Mutations in an antibody Fv modelled against a DUF1540 domain

The antibody covers a surface made of loops on a DUF1540 domain-containing protein from Actinomycetes, where hydrophobic side chains lie among acidic and basic ones. All structures and binding effects here are computed predictions, not experimental findings.

Target: MADMPRILDCSVTSCSYNKDKNCGAAAITVGYSTSCTTFIPLTVKGGLERAKPFVGACQKADCVHNSALECTAAAISVGAGTADCLSFEAR

Starting design: VH: QVQLLQSGAELVRPGASVTLSCKASGYTFTKSNIHWVKQTPVRGLDWIGAFNPRTDIIASNQKVKGRAILTADKSSSTAYMELRSLTSEDSAVYYCTRLKDDDDPAVWGTGTTVTVSS VL: DVLMTQTPLSLPVSLGGQASISCRSSQSLQDSSGNNYLEWYLQKPGQSPKLLIYKASNRDSGVPDRFSGSGSGTDFTLKISRVETEDLGVYYCFQNLQFPYTFGGGTKLEIK

Folding the sequences together gives this model.
Amino acid sequence: MADMPRILDCSVTSCSYNKDKNCGAAAITVGYSTSCTTFIPLTVKGGLERAKPFVGACQKADCVHNSALECTAAAISVGAGTADCLSFEAR
Amino acid sequence: QVQLLQSGAELVRPGASVTLSCKASGYTFTKSNIHWVKQTPVRGLDWIGAFNPRTDIIASNQKVKGRAILTADKSSSTAYMELRSLTSEDSAVYYCTRLKDDDDPAVWGTGTTVTVSS
Amino acid sequence: DVLMTQTPLSLPVSLGGQASISCRSSQSLQDSSGNNYLEWYLQKPGQSPKLLIYKASNRDSGVPDRFSGSGSGTDFTLKISRVETEDLGVYYCFQNLQFPYTFGGGTKLEIK
């Protein structure tokens, strides 16, 4: 997994995986709408204590970083909007 | 009270490496990313990269890929940037900074001047 | 990479006058909720940059209300009313939407 993009930070503090603007999920998926589909706003917090999350899949095929539904960006951030992948760039 | 204290000026030879330090105080070091910014008179300000001290995750500028190594020592609340294979184009003032977010004000280090001379 | 173009490069003003600085990005700086990831900094000689405006239009704490930011998408403006001597220096716009983060080329504000 050394080549998988990491998530530098996530500003979506309502996500149950978010702790201090870090993602506690093991991996995330970027969906067709360019947002993190792993996002979930439960009343309880979850995730791994020492996660180093990566982008496991990307459904947004028209992103310049998408290759075979995997992300080729070096790293990403997830933004506040609708859990946006901030690295999205249309071809 | 919140401060980023940077190491002193460096005079180095081409081809060598240098390590710059950035000591944080007045806040919980692992709560915020540290960014590094290069400044020259010709090009102005150039973002080098960011380091997340909780996760050790790095985002860096492709222009410095493989030459700029970002690390930290959590026990001393100190961030480091090692620049390898130096050329005269690396002569600059280098800043560390905590960029603004909703909870925390922006803080900039005092800068470290690196001079690469033959 | 997102290219940030500032104009003018040099801006002489009279004390008490108004200054206007333009910043244009090569790509939209908005997220899906309309947030603009654009900041303005002032750097005085011999000093580190100081944040003035974040998210295009919000003044940082302690920044006088004579500084105002506006614009969205790709076109942004910093206005300084009633310019004072402590306002002199180089102004930079900065985008923090996409890696690599990028700065504008700077605008030097000078007194006539």

Numbering is sequential along each chain, rather than following an antibody scheme. Each candidate is built on the best design so far and compared with it.

Candidate 1. The predicted verdict on heavy-chain N33S with light-chain Y37K is greatly reduced binding. Beforehand, N33 in CDR-H1 lies against target L8 and hydrogen-bonds to target D9, while Y37 in CDR-L1 rests on target L86. No reliable complex emerges. Serine may be too short, or lysine a poor partner for leucine, but their effects cannot be separated.

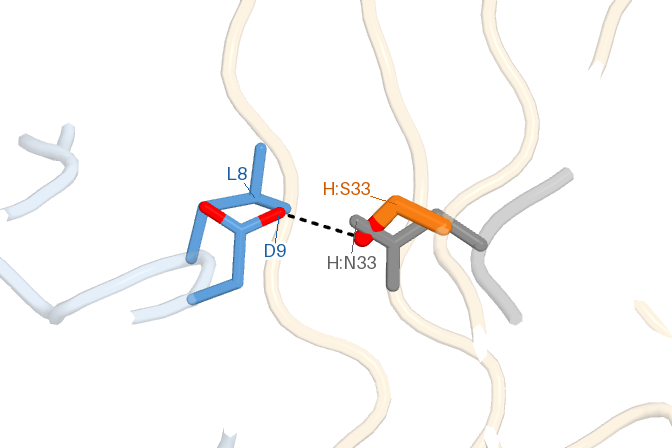
Heavy-chain N33S near target L8 and D9, with the old side chain gray, the new one orange and target residues blue. Dashes in these pictures mark polar contacts in a single prediction; only those that persist from model to model count as bonds in the text.

Candidate 2. Heavy-chain I57L with heavy-chain D101E is predicted to weaken binding sharply. I57 in CDR-H2 contacts target R6, I7, L8 and K52, and D101 in CDR-H3 forms a salt bridge with target K21. The mutant cannot be placed with confidence. Both mutations preserve chemical character, so altered branching or length may be responsible.

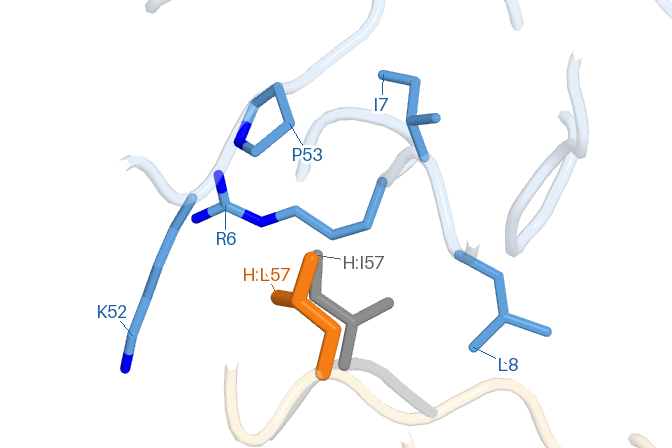
Heavy-chain I57L near target R6, I7, L8, K52 and P53.

Candidate 3. For light-chain D31N, predicted binding is much worse. D31 in CDR-L1 sits close to target D84, and a neutral amide should relieve their repulsion. Yet no dependable binding mode is found, which the original contacts do not explain.

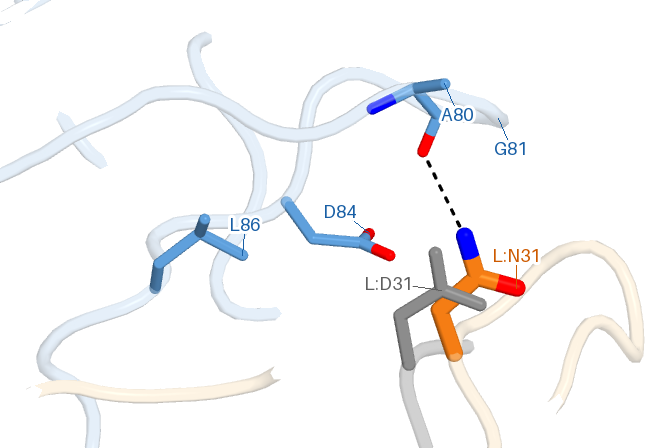
Light-chain D31N near target A80, G81, D84 and L86.

Candidate 4. With light-chain Q98K, the antibody is expected to bind more tightly. This CDR-L3 position hydrogen-bonds to the backbone of target L86 and F88 as either residue, and light-chain Q27 gains a hydrogen bond to target E89. Lysine's positive charge may also suit the vicinity of that glutamate, although no salt bridge appears. Q98K is carried forward.

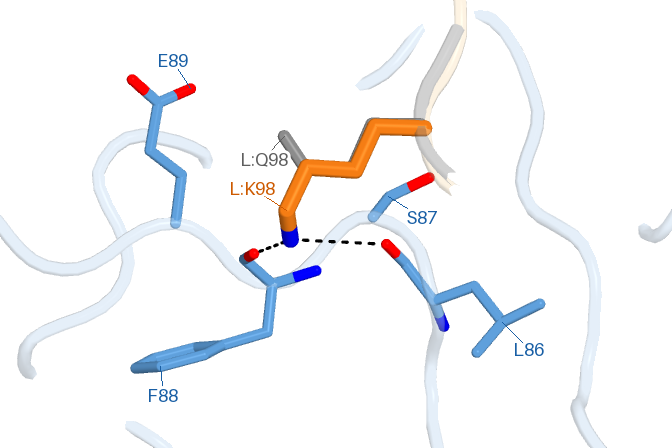
Light-chain Q98K near target L86, S87, F88 and E89.

Candidate 5. The verdict on heavy-chain A59P with light-chain F99L is a large predicted loss of binding. A59 in CDR-H2 only grazes target L8 and A75, whereas F99 in CDR-L3 lies across target L8, A75, I76 and S77. The new complex is too uncertain to interpret. Leucine may underfill this patch, or proline may distort the heavy-chain backbone.

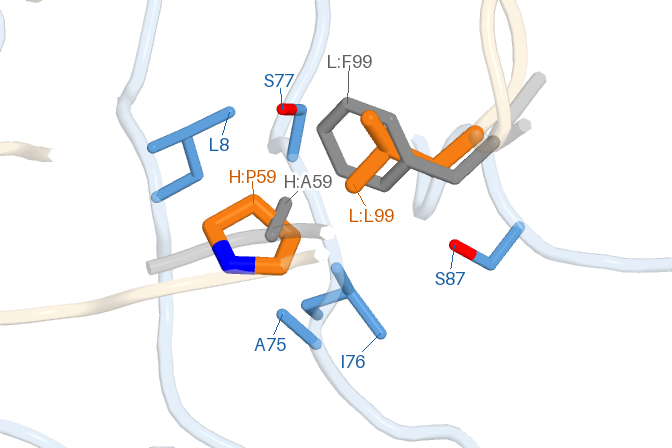
Light-chain F99L and heavy-chain A59P near target L8, A75, I76, S77 and S87.

Candidate 6. Heavy-chain T55D with light-chain D31N is predicted to weaken binding greatly. T55 in CDR-H2 has only marginal contact with target N22, A51 and K52, and D31 still neighbours target D84. An acid near lysine and an amide near aspartate look chemically reasonable, but no reliable complex results, and the contacts offer no reason.

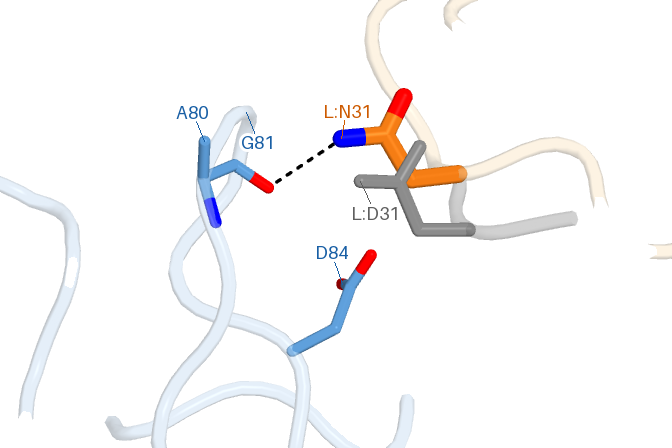
Light-chain D31N near target A80, G81 and D84.

Candidate 7. For heavy-chain I57A with light-chain S33A, predicted binding improves. Alanine at heavy-chain 57 keeps only target L8 among isoleucine's partners, while light-chain 33, in CDR-L1, still just brushes target G81. Heavy-chain T55 gains a backbone hydrogen bond to target R6, and heavy-chain D56 a salt bridge with target K52. Light-chain Q27 loses its bond to target E89, but light-chain D31 no longer sits close to target D84. Less bulk may let CDR-H2 settle closer, though neither mutation is isolated. Both are carried forward.

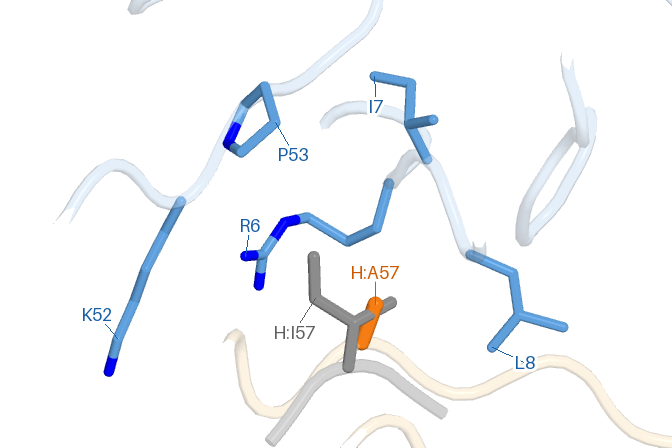
Heavy-chain I57A near target R6, I7, L8, K52 and P53.

Candidate 8. With heavy-chain N52D and the light-chain reversion A33S, the antibody is expected to bind far more loosely. N52 in CDR-H2 hydrogen-bonds to target N22 and the backbone of target L8, but aspartate merely skims them. The restored serine makes little contact, and light-chain S32 loses its bond to the target T82 backbone. Aspartate lacks the amide's hydrogen-bond donor, a plausible cause, although the reversion may contribute.

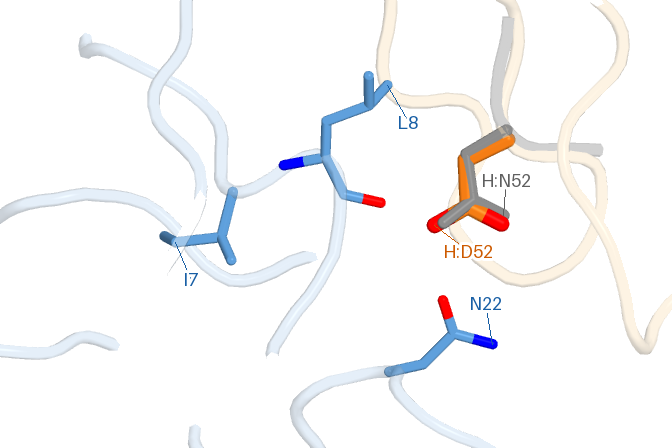
Heavy-chain N52D near target I7, L8 and N22.

Candidate 9. The predicted verdict on heavy-chain D102G with light-chain L97F is reduced binding. Glycine removes a salt bridge between CDR-H3 and target K21. Phenylalanine in CDR-L3 rests on target L86 as leucine does, gaining no new partner, and light-chain D31 again approaches target D84. The less favorable charge pairing may account for the decline.

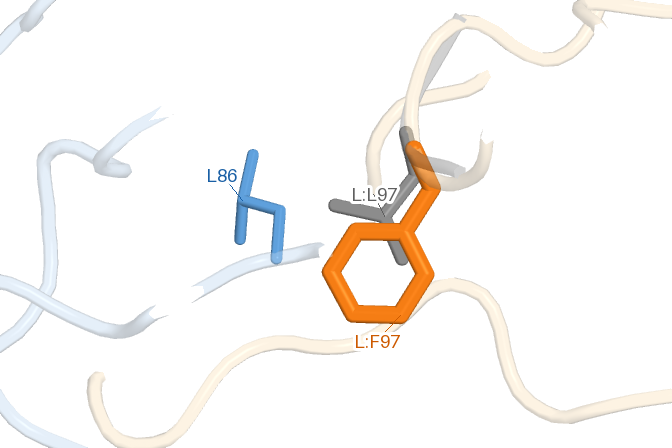
Light-chain L97F near target L86.

Candidate 10. Light-chain Y101I is predicted to weaken binding severely. Y101 in CDR-L3 has only slight contact with target S77, yet the mutant yields no credible complex. So small a contact does not explain the result; the ring may instead support the antibody's own loops.

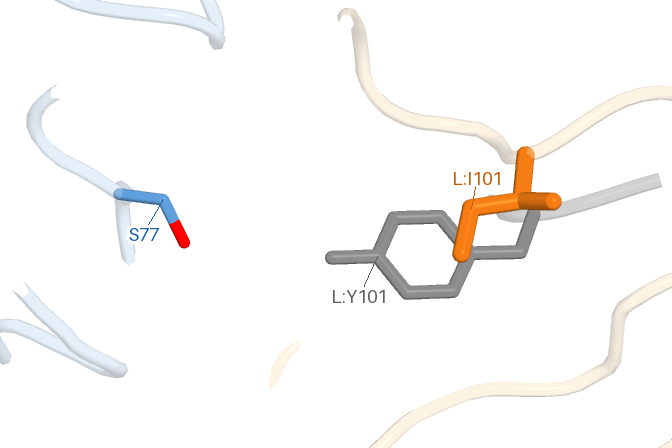
Light-chain Y101I near target S77.

Candidate 11. For heavy-chain A50M with heavy-chain A59T, predicted binding is much worse. In CDR-H2, A50 sits against target L8 and A59 grazes target L8 and A75. The mutant docks differently, leaving methionine faintly touching target D20 and K21, and threonine target D9. The original arrangement probably lacks room for one or both larger side chains.

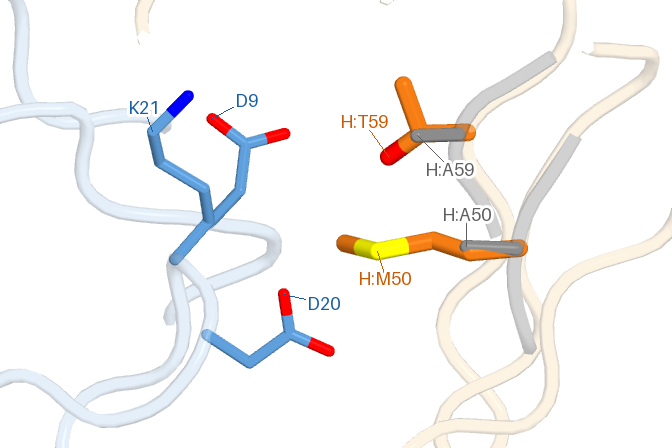
Heavy-chain A50M and A59T near target D9, D20 and K21, with the old antibody laid onto the new pose.

Candidate 12. With heavy-chain R54W and T55Y, the antibody is expected to bind about as well as the best design so far. Tryptophan in CDR-H2 keeps contact with target N22 and removes a like-charge pairing with target K19. Tyrosine retains the backbone bond to target R6, hydrogen-bonds to the backbone of target I7 and C23, and lies against target N22 and P53. However, heavy-chain N33 leaves target L8, and heavy-chain D56 loses its salt bridge with target K52. Gains and losses appear to cancel, and neither mutation is kept.

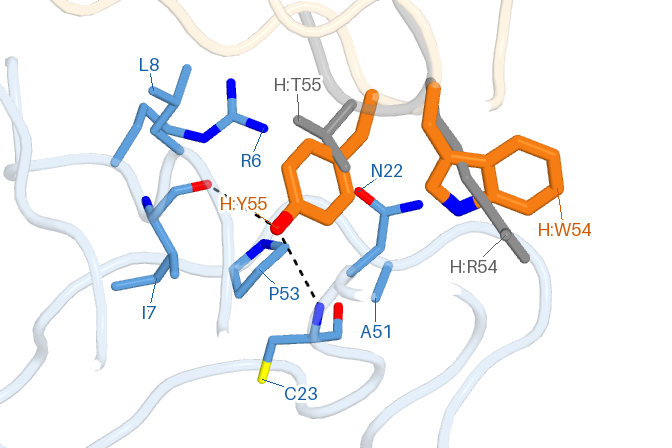
Heavy-chain T55Y and R54W near target R6, I7, L8, N22, C23, A51 and P53.

Candidate 13. The verdict on heavy-chain T55D with light-chain D31N, now in the background containing I57A and S33A, is improved predicted binding. D55 keeps the backbone bond to target R6, adds a salt bridge with it and contacts target K52. Where D31 only brushes target A80, N31 hydrogen-bonds to that residue's backbone and to target D84. Heavy-chain R54 also gains a bond to the target D20 backbone. The same pair fares badly in candidate 6, so the intervening alanines presumably allow these contacts to form. Both mutations are carried forward.

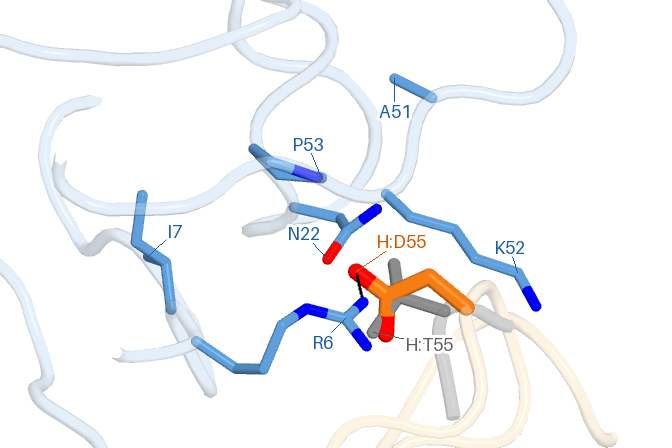
Heavy-chain T55D near target R6, I7, N22, A51, K52 and P53.

Candidate 14. Light-chain F99Y is predicted to weaken binding greatly. Tyrosine stays on target L8 and hydrogen-bonds to target S77, but gives up phenylalanine's packing against target A75 and I76. Light-chain N31 loses its bond to target D84, as does heavy-chain R54 to the target D20 backbone. Accommodating the hydroxyl seems to shift the ring and disturb distant contacts.

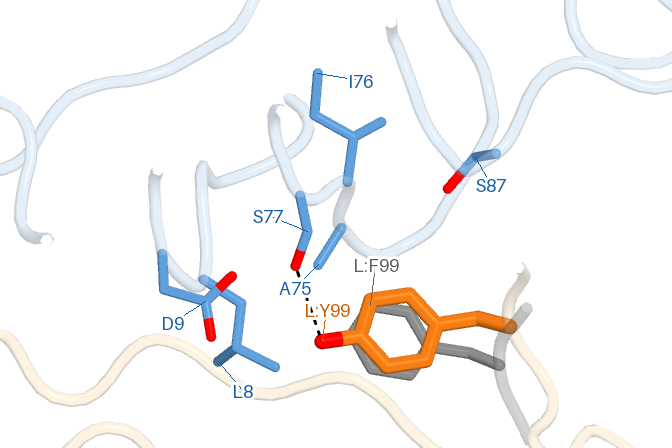
Light-chain F99Y near target L8, D9, A75, I76, S77 and S87.

Candidate 15. For heavy-chain D55E with light-chain K98W, predicted binding is far worse. D55 engages target R6 and K52, and K98 bonds to the backbone of target L86 and F88. The mutant has no reliable placement. Glutamate's extra length could misalign the salt bridge, or tryptophan could disrupt the backbone bonds, but neither is tested alone.

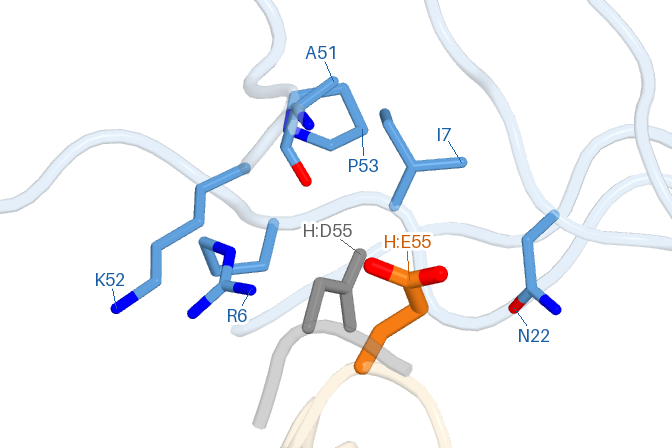
Heavy-chain D55E near target R6, I7, N22, A51, K52 and P53.

The best design overall is candidate 13, carrying heavy-chain T55D and I57A and light-chain D31N, S33A and Q98K. Its interface is modelled confidently, and its predicted binding is far better than that of the starting design.

Final design: VH: QVQLLQSGAELVRPGASVTLSCKASGYTFTKSNIHWVKQTPVRGLDWIGAFNPRDDAIASNQKVKGRAILTADKSSSTAYMELRSLTSEDSAVYYCTRLKDDDDPAVWGTGTTVTVSS VL: DVLMTQTPLSLPVSLGGQASISCRSSQSLQNSAGNNYLEWYLQKPGQSPKLLIYKASNRDSGVPDRFSGSGSGTDFTLKISRVETEDLGVYYCFQNLKFPYTFGGGTKLEIK

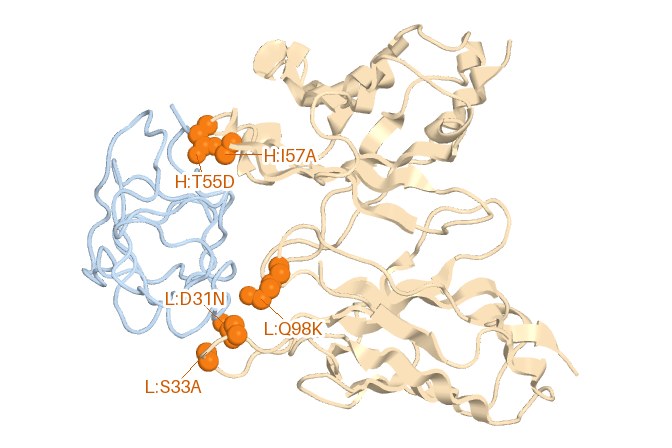
The final complex, with the target pale blue, the antibody pale orange and side chains that differ from the start as orange spheres.

The predictions favor close-fitting hydrophobic contacts flanked by matched polar groups. Target L8 takes light-chain F99 and a small alanine at heavy-chain 50, while target L86 takes light-chain L97 and Y37. Amides at heavy-chain 33 and 52 hydrogen-bond to target D9, N22 and the L8 backbone. Heavy-chain aspartates suit the target's basic residues: D55 with R6, D56 with K52, and D101 or D102 with K21. Lysine is favored at light-chain 98, bonding to the target backbone at L86 and F88. Light-chain N31 and S32 supply neutral partners for target D84, although N31 and heavy-chain D55 are favored only once heavy-chain 57 and light-chain 33 are alanine.

The clearest changes to avoid are a hydroxyl on light-chain F99 and isoleucine in place of light-chain Y101. Paired mutations also caution against bulk at heavy-chain 50 and 59, an acid at heavy-chain 52, and removing the acid at heavy-chain 102.